# Substitutions in a minibinder for a phosphoglycerate mutase family protein

The target is a phosphoglycerate mutase family protein from Pseudoramibacter alactolyticus.

Target sequence: MRVIIMRHGETVGNVERRYLGKSESPLTPAGAATGAAMAKWLAAMDAECKIDRIYTSPRQRTRQAADRASARLARPVTVCDHLREMDFGIFDGLTAEEAEAKAPAIWQRWLADFSHYRLPCGESADDVMGRARQFLDRVWESGDASIVVITHGGVARSLLTALLALPPEAGWHFEIPLGGFAVVDCADGYGILKSLGQVDNNQ

Starting binder, the first reference: MFDLAESDRVYKRRMALFESLKIKLKRRGDEDAEKLEKSIKAFKEFRKKNNNDPEKYKKKMKKFFKLFLKLLTRLFS

A model of the two together, with the target as the first chain:
């Protein structure tokens, strides 16, 4: 199965340096242009190897890119809750400065153990890795030959790490920027990274 | 969580992320590029000099890890 992983374009909350999990944030004009470039790039990928389905997160910032790609490719979109970004709980929607000021003790626990500490009303990085694996198990059972996953930075890194059968900490070897992609050909639990990059020239 | 071997691996990983981000921000003319470069230099100099005071080392590494949490707003979304 070919898995094309993509990260959404720039949002207002990205420019403002906010933690964006469950909090909605509109795309900037540059982020919307990235969504158009993603759809164009996916059309070229579809011409090479037919894309059977587009999966996306429930967040508008990913759905907007997925809907644009769906319209261009004439392919169905499936919204999957497993593809949502890490829920930052009490820190969701805040800047780092606001988060530290709001709950200094919680901030210190998170700083001490980012990977395992579950934020109040939120998730840990381990929780994201776990539900990324659950998503792949579901998709593997579908029998689709080629899929697109339009998601977020944390989830994209977790999916790539899992597809390559790497330990969670190895995911930091990969950079998936805004408008970034990874292409993996996977068979019988063995993944081959075909390409890693960013859709075109808009930074 | 302040195992010295694990702390060294985490430091190297996070420093590589900061250097990579600095290169990108400089190329774009991003105003944060200078702040990040200054922080990277300060952490490298501190780590080079400080083998004698575990409490100073621990305190500096907390500031280093705080920079990582700040940059999560760029890495997660």
């Amino acid at each position: 199965m070919r898995v094309i992983i993509m990260r959404h374009g720039e949002t207002v909350g990205n420019v403002e340096r906010r933690y964006l999990g469950k909090s909605e944030s509109p795309l900037t004009p540059a982020g919307a242009a990235t969504g158009a470039a993603m759809a164009k790039w996916l059309a070229a990928m579809d011409a090479e190897c037919k894309i059977d389905r587009i999966y996306t997160s429930p967040r508008q910032r990913t759905r907007q890119a997925a809907d644009r790609a769906s319209a261009r490719l004439a392919r169905p979109v499936t919204v999957c809750d497993h593809l949502r970004e890490m829920d930052f709980g009490i820190f969701d929607g805040l800047t780092a400065e606001e988060a530290e000021a709001k709950a200094p003790a919680i901030w210190q626990r998170w700083l001490a153990d980012f990977s395992h500490y579950r934020l109040p009303c939120g998730e840990s990085a381990d929780d994201v890795m776990g539900r990324a694996r659950q998503f792949l198990d579901r998709v593997w059972e579908s029998g689709d030959a080629s899929i697109v996953v339009i998601t977020h930075g944390g989830v994209a890194r977790s999916l790539l790490t899992a597809l390559l059968a790497l330990p969670p900490e190895a995911g930091w070897h990969f950079e998936i920027p805004l408008g970034g992609f990874a292409v993996v050909d996977c068979a019988d639990g063995y993944g081959i990274l075909k390409s890693l990059g960013q859709v075109d020239n808009n930074q | 969580m302040f195992d010295l071997a694990e702390s060294d691996r985490v430091y190297k990983r996070r420093m590589a992320l900061f250097e990579s981000l600095k290169i990108k921000l400089k190329r774009r003319g991003d105003e944060d590029a200078e702040k990040l470069e200054k922080s990277i230099k300060a952490f490298k100099e501190f780590r080079k000099k400080n083998n004698n005071d575990p409490e100073k080392y621990k305190k500096k590494m907390k500031k280093f890890f705080k920079l990582f949490l700040k940059l999560l707003t760029r890495l997660f979304s």

All structures here are computed, so every effect on binding is a prediction rather than a measurement.

## Trial 1

Q: What does K24Q/F76Y do?

A: The design is predicted to bind better and becomes the reference. In the binder's first helix, Gln24 replaces lysine's salt bridge to target Glu175 with a hydrogen bond. In its third helix, Tyr76 adds a hydroxyl while keeping phenylalanine's target neighbours, including Phe88, Phe114 and Trp172. Either substitution could be responsible.

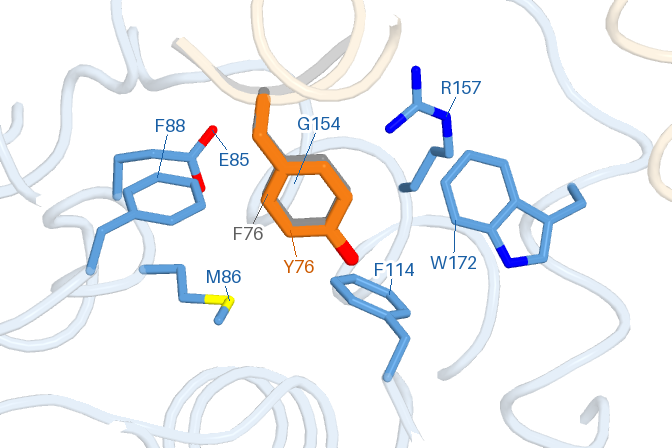
F76Y, with the old side chain gray, the new one orange, and target residues including Phe88, Phe114 and Trp172 blue. Each close-up shows one of several predicted models, with close polar atoms joined by dashes; some don't hold up in repeat predictions, and the text doesn't count them.

## Trial 2

Q: How does L17M/R28D fare?

A: Predicted binding is worse, so the reference stays. In the binder's first helix, Met17 meets target Trp172 as leucine did, while Asp28 gives up a marginal contact with target Glu10. Elsewhere, binder Arg27 gains a salt bridge to target Glu175, but binder Ser20 loses its hydrogen bond there and binder Leu69 leaves target Phe114. The losses may outweigh the gains.

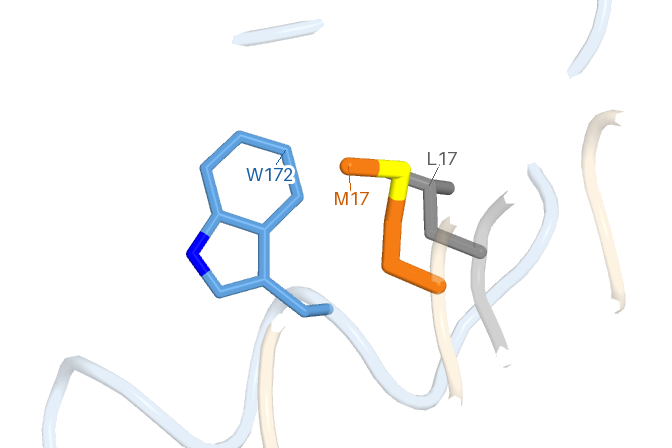
L17M beside target Trp172.

## Trial 3

Q: What comes of L72A/T73I/S77I?

A: This variant is predicted to bind better and is the new reference. The binder shifts position. In its third helix, the smaller Ala72 meets target Trp172, while Ile73 takes over Leu72's target partners, Trp110 and Phe114, and also touches Tyr19 and Phe88. Terminal Ile77 trades serine's hydrogen bonds for packing against target Glu85, Phe88 and Gly154. Nonpolar side chains plausibly suit this aromatic surface, though no substitution is tested alone.

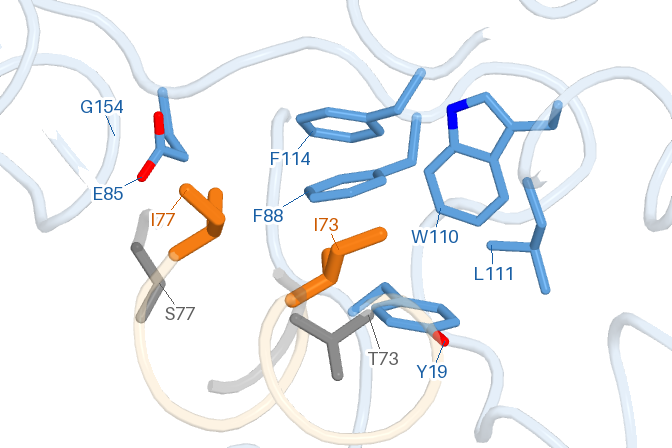
S77I and T73I near target Tyr19, Phe88, Trp110 and Phe114, with the old binder laid onto the new pose.

## Trial 4

Q: What about F68I/L69I/L75M, all in the third helix?

A: It is predicted to bind far worse and is dropped. In the reference, binder Phe68 and Leu69 lie against target Trp172, Leu69 also reaches Leu111 and Phe114, and binder Leu75's backbone hydrogen-bonds to target Arg7. The variant cannot be placed reliably, so its contacts are unknown. Isoleucine branches close to the backbone and may fit this patch poorly.

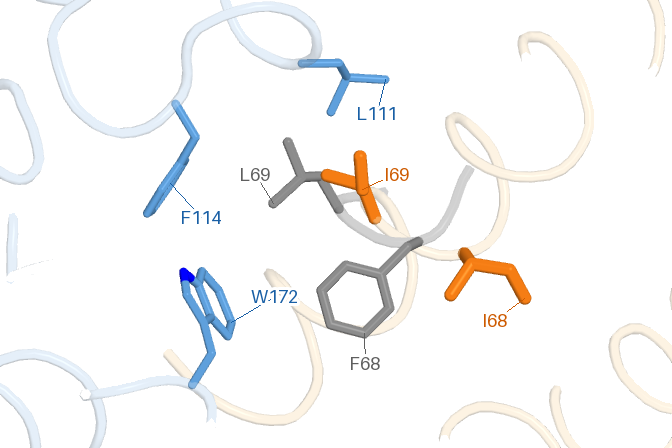
L69I and F68I with target Leu111, Phe114 and Trp172.

## Trial 5

Q: How does A5E/L17M/K66L compare?

A: It is predicted to bind worse, leaving the reference in place. Binder position 5 stays off the interface, and Met17 loses leucine's contacts with target Trp172 and His173. In the third helix, Leu66 keeps target Leu111 but loses Ala112 and cannot form lysine's hydrogen bond to Gln108. Binder Phe68 also leaves target Trp172, suggesting a looser fit overall.

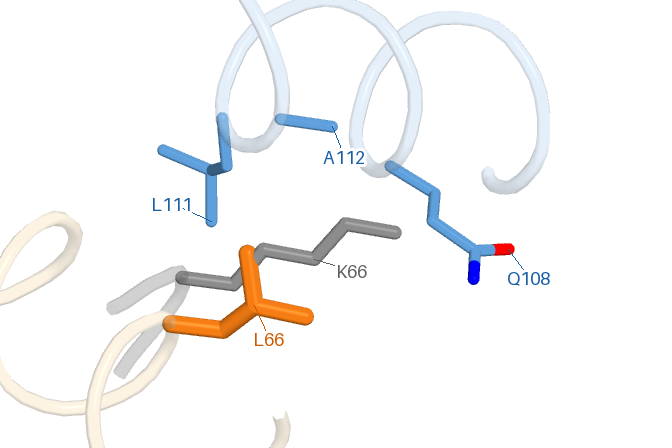
K66L with target Gln108, Leu111 and Ala112.

## Trial 6

Q: What happens with D30F/R74I/Y76W?

A: The design is predicted to bind worse and is set aside. Phe30, in a binder loop, replaces a salt bridge to target Arg17 with packing. In the third helix, Ile74 removes a positive charge near that arginine, and Trp76 keeps tyrosine's contacts with target Arg157 and Trp172. Binder Lys70 loses its backbone hydrogen bond to target Tyr19, but the contacts offer no clear explanation.

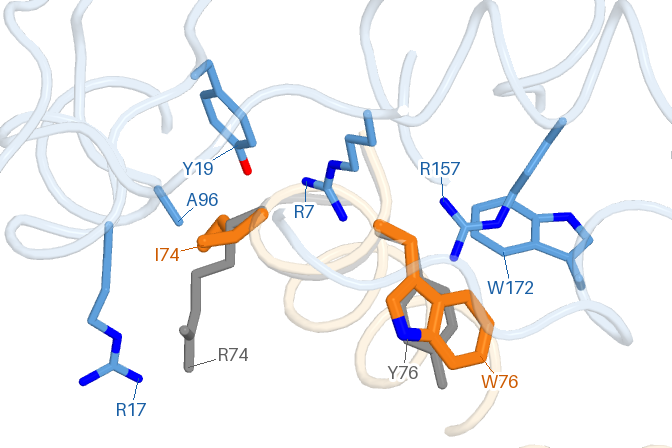
Y76W and R74I with target Arg17, Tyr19, Arg157 and Trp172.

## Trial 7

Q: What is the effect of K66R/Y76F?

A: Predicted binding is far worse, and the reference stands. Binder Arg66 keeps the hydrogen bond to target Gln108 and the contact with Leu111, losing only Ala112. Binder Phe76 retains tyrosine's packing and its backbone hydrogen bond to target Arg157. Such small contact changes do not account for so large a drop.

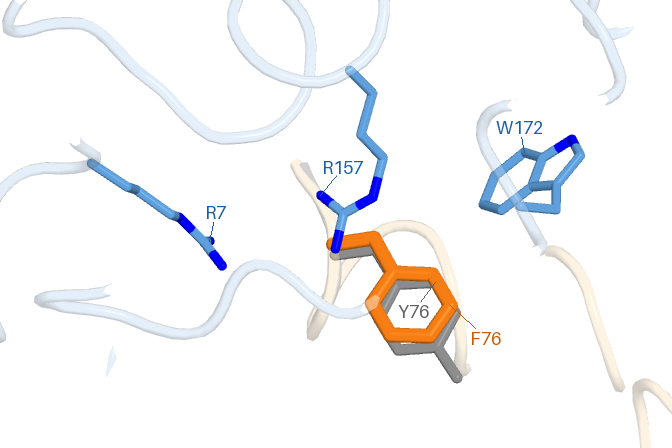
Y76F with target Arg7, Arg157 and Trp172.

## Trial 8

Q: How does the binder respond to K70N/I77P?

A: It is predicted to bind far worse, and neither substitution is kept. No dependable model of the complex emerges. In the reference's third helix, Lys70 lies along target Ala96 and Trp107 and forms a salt bridge with Glu97, which the shorter, neutral asparagine cannot do. Proline constrains the backbone and may disturb the binder's tip, where Ile77 meets target Phe88.

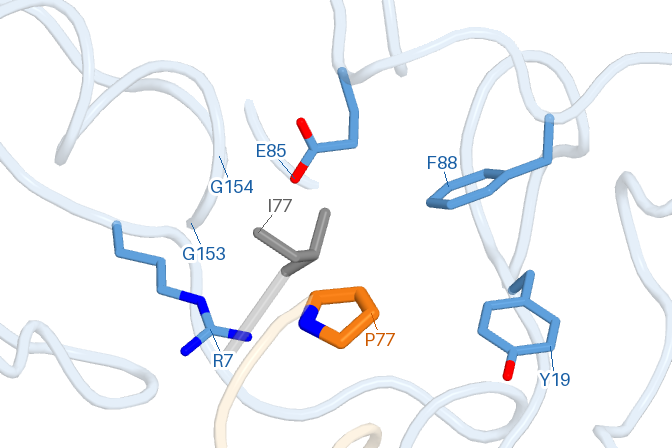
I77P near target Glu85, Phe88 and Gly154.

## Trial 9

Q: Where does D30E/K62R/R74M land?

A: It is predicted to bind worse, so the reference is unchanged. Binder Glu30 preserves the salt bridge to target Arg17, while Arg62, in the third helix, loses a faint contact with target Ala112. Binder Met74 removes the like charge near Arg17 but no longer reaches target Tyr19. Neutralizing position 74 does not appear to guarantee a gain.

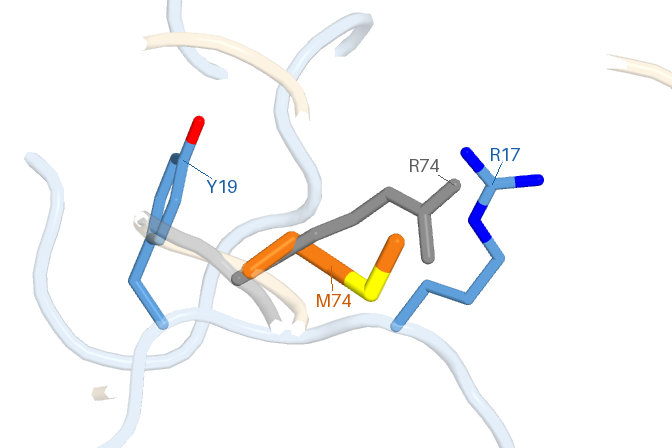
R74M with target Arg17 and Tyr19.

## Trial 10

Q: What does R13N/L17Q/K70F bring?

A: The variant is predicted to bind far worse and is discarded. Its placement is too uncertain to read contacts from. In the reference, binder Arg13 grazes target His173, and Leu17 covers both His173 and Trp172. Polar glutamine may suit those rings less well, and binder Phe70, like Asn70 earlier, cannot pair with target Glu97.

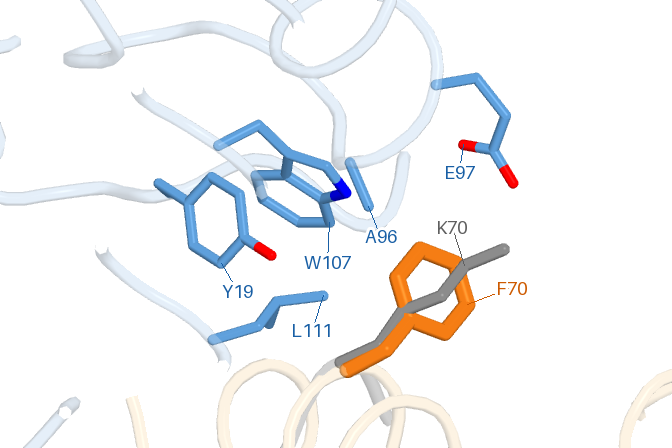
K70F with target Ala96, Glu97 and Trp107.

## Trial 11

Q: And D32S/L75K/Y76F?

A: This design is predicted to bind far worse, so the reference holds. The modelled binder finds no trustworthy position. Ser32, in its second helix, removes a negative charge near target Arg17. Lys75 puts a positive charge where the binder's backbone bonds to target Arg7, which could be repulsive. Phe76 again lacks tyrosine's hydroxyl, though its share of the drop is unknown.

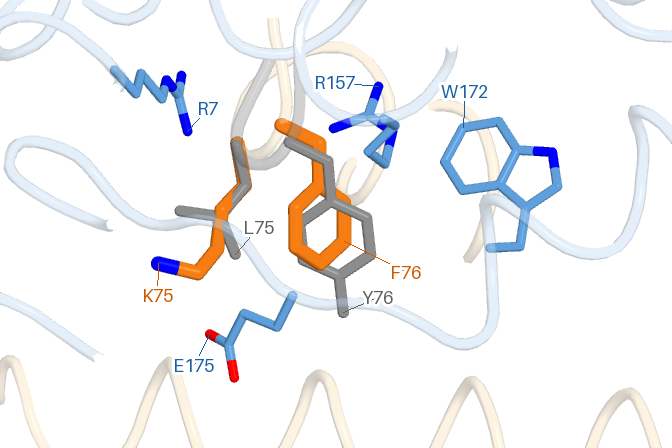
Y76F and L75K with target Arg7, Arg157 and Trp172.

## Trial 12

Q: What follows from R27K/D30Y/R74F?

A: The design is predicted to bind better and takes over as the reference. Binder Lys27 gives up arginine's salt bridge to target Glu175, and Tyr30 trades aspartate's salt bridge to target Arg17 for packing. Binder Phe74 rests against target Arg17 and Tyr19 without the repelling charge. Aromatic rings can stack with arginine, which may help here. Still, Phe30 appeared in the weaker design of trial 6, so the particular combination seems to matter.

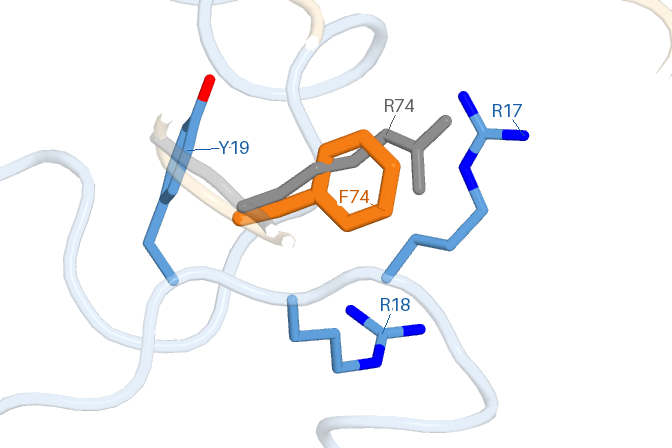
R74F with target Arg17, Arg18 and Tyr19.

## Trial 13

Q: How does L17M/K66L/L69M perform?

A: Binding is predicted to be far worse, and the reference remains. Binder Met17 again loses target Trp172 and His173, and Leu66 touches target Gln108 without a hydrogen bond. Binder Met69 keeps leucine's partners. Despite new contacts at target Glu175, binder Tyr30, Phe68 and Ile73 lose target Arg17, Trp172 and Phe88, respectively, suggesting poorer seating.

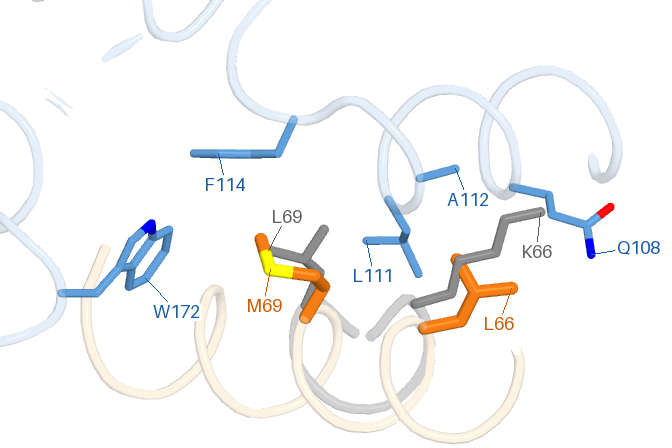
L69M and K66L with target Gln108, Leu111, Phe114 and Trp172.

## Trial 14

Q: What happens with A42E/K66L/F74R?

A: It is predicted to bind far worse and is not carried forward. There is no reliable complex to inspect. Binder position 42, in the second helix, lies off the reference interface. Leu66 cannot make lysine's hydrogen bond to target Gln108, and Arg74 restores a positive charge where the binder faced target Arg17. Both could contribute.

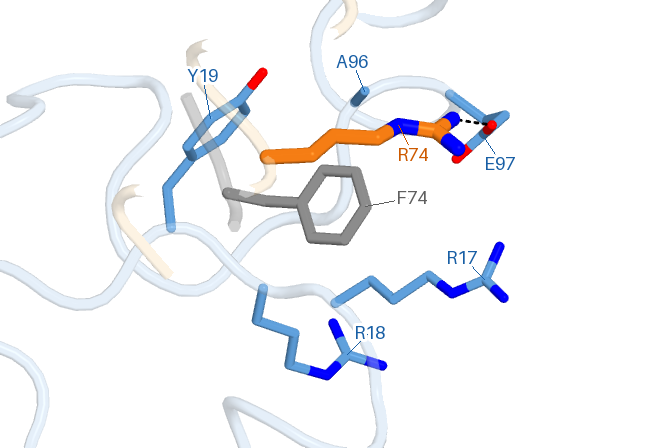
F74R with target Arg17, Arg18 and Tyr19.

## Trial 15

Q: What does K66L/L69M/L71I do to the design?

A: The variant is predicted to bind far worse, so the reference is retained. In the third helix, Leu66 again lacks the hydrogen bond to target Gln108, Met69 keeps leucine's partners, and Ile71 loses a slight contact with target Arg17. Binder Leu17 leaves target His173, and Phe68 leaves target Trp172. The resemblance to trial 13 casts suspicion on the shared K66L/L69M pair.

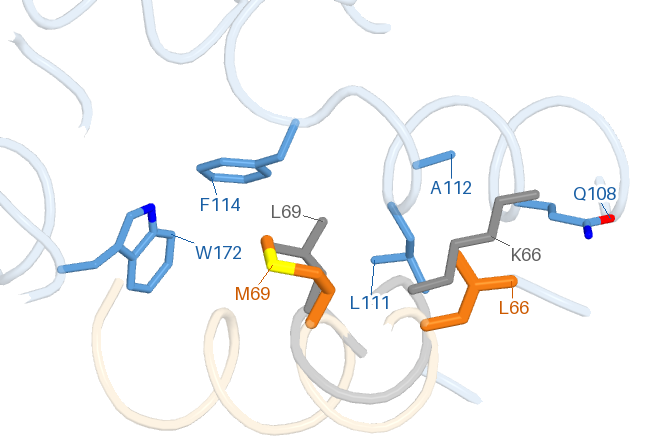
L69M and K66L beside target Gln108, Leu111, Phe114 and Trp172.

## What the predictions favor

The best design comes from trial 12, carries K24Q/R27K/D30Y/L72A/T73I/R74F/F76Y/S77I, and is predicted to bind far better than the start, with a confidently modelled interface.

Final binder: MFDLAESDRVYKRRMALFESLKIQLKKRGYEDAEKLEKSIKAFKEFRKKNNNDPEKYKKKMKKFFKLFLKLAIFLYI

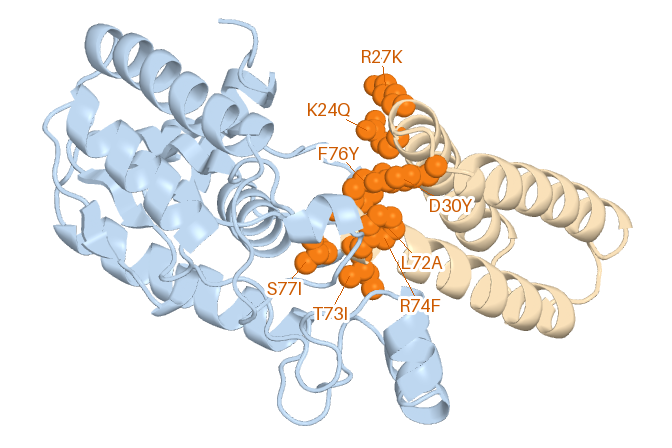
The whole final complex, with the target pale blue, the binder pale orange, and side chains that differ from the start as orange spheres.

The binder's third helix carries most of the interface. The predictions favor nonpolar side chains against the target's aromatic surface: Phe68, Leu69 and a small Ala72 at target Trp172, and Ile73 and Ile77 around target Phe88. Binder Leu17 adds cover over target Trp172 and His173.

Near target Arg17, the favored pair is binder Tyr30 and Phe74. Binder Tyr76 suits the space beside target Arg157, with Leu75 next to it. Lysine is preferred at binder position 66, for hydrogen bonding to target Gln108, and at 70, where it lies along target Trp107.

The predictions argue against replacing Leu17, Lys66, Leu69, Lys70, Leu75 or Tyr76 with the alternatives tried, and against positive charge at binder position 74 or proline at 77. Because every trial combines substitutions, each single-position preference remains an inference.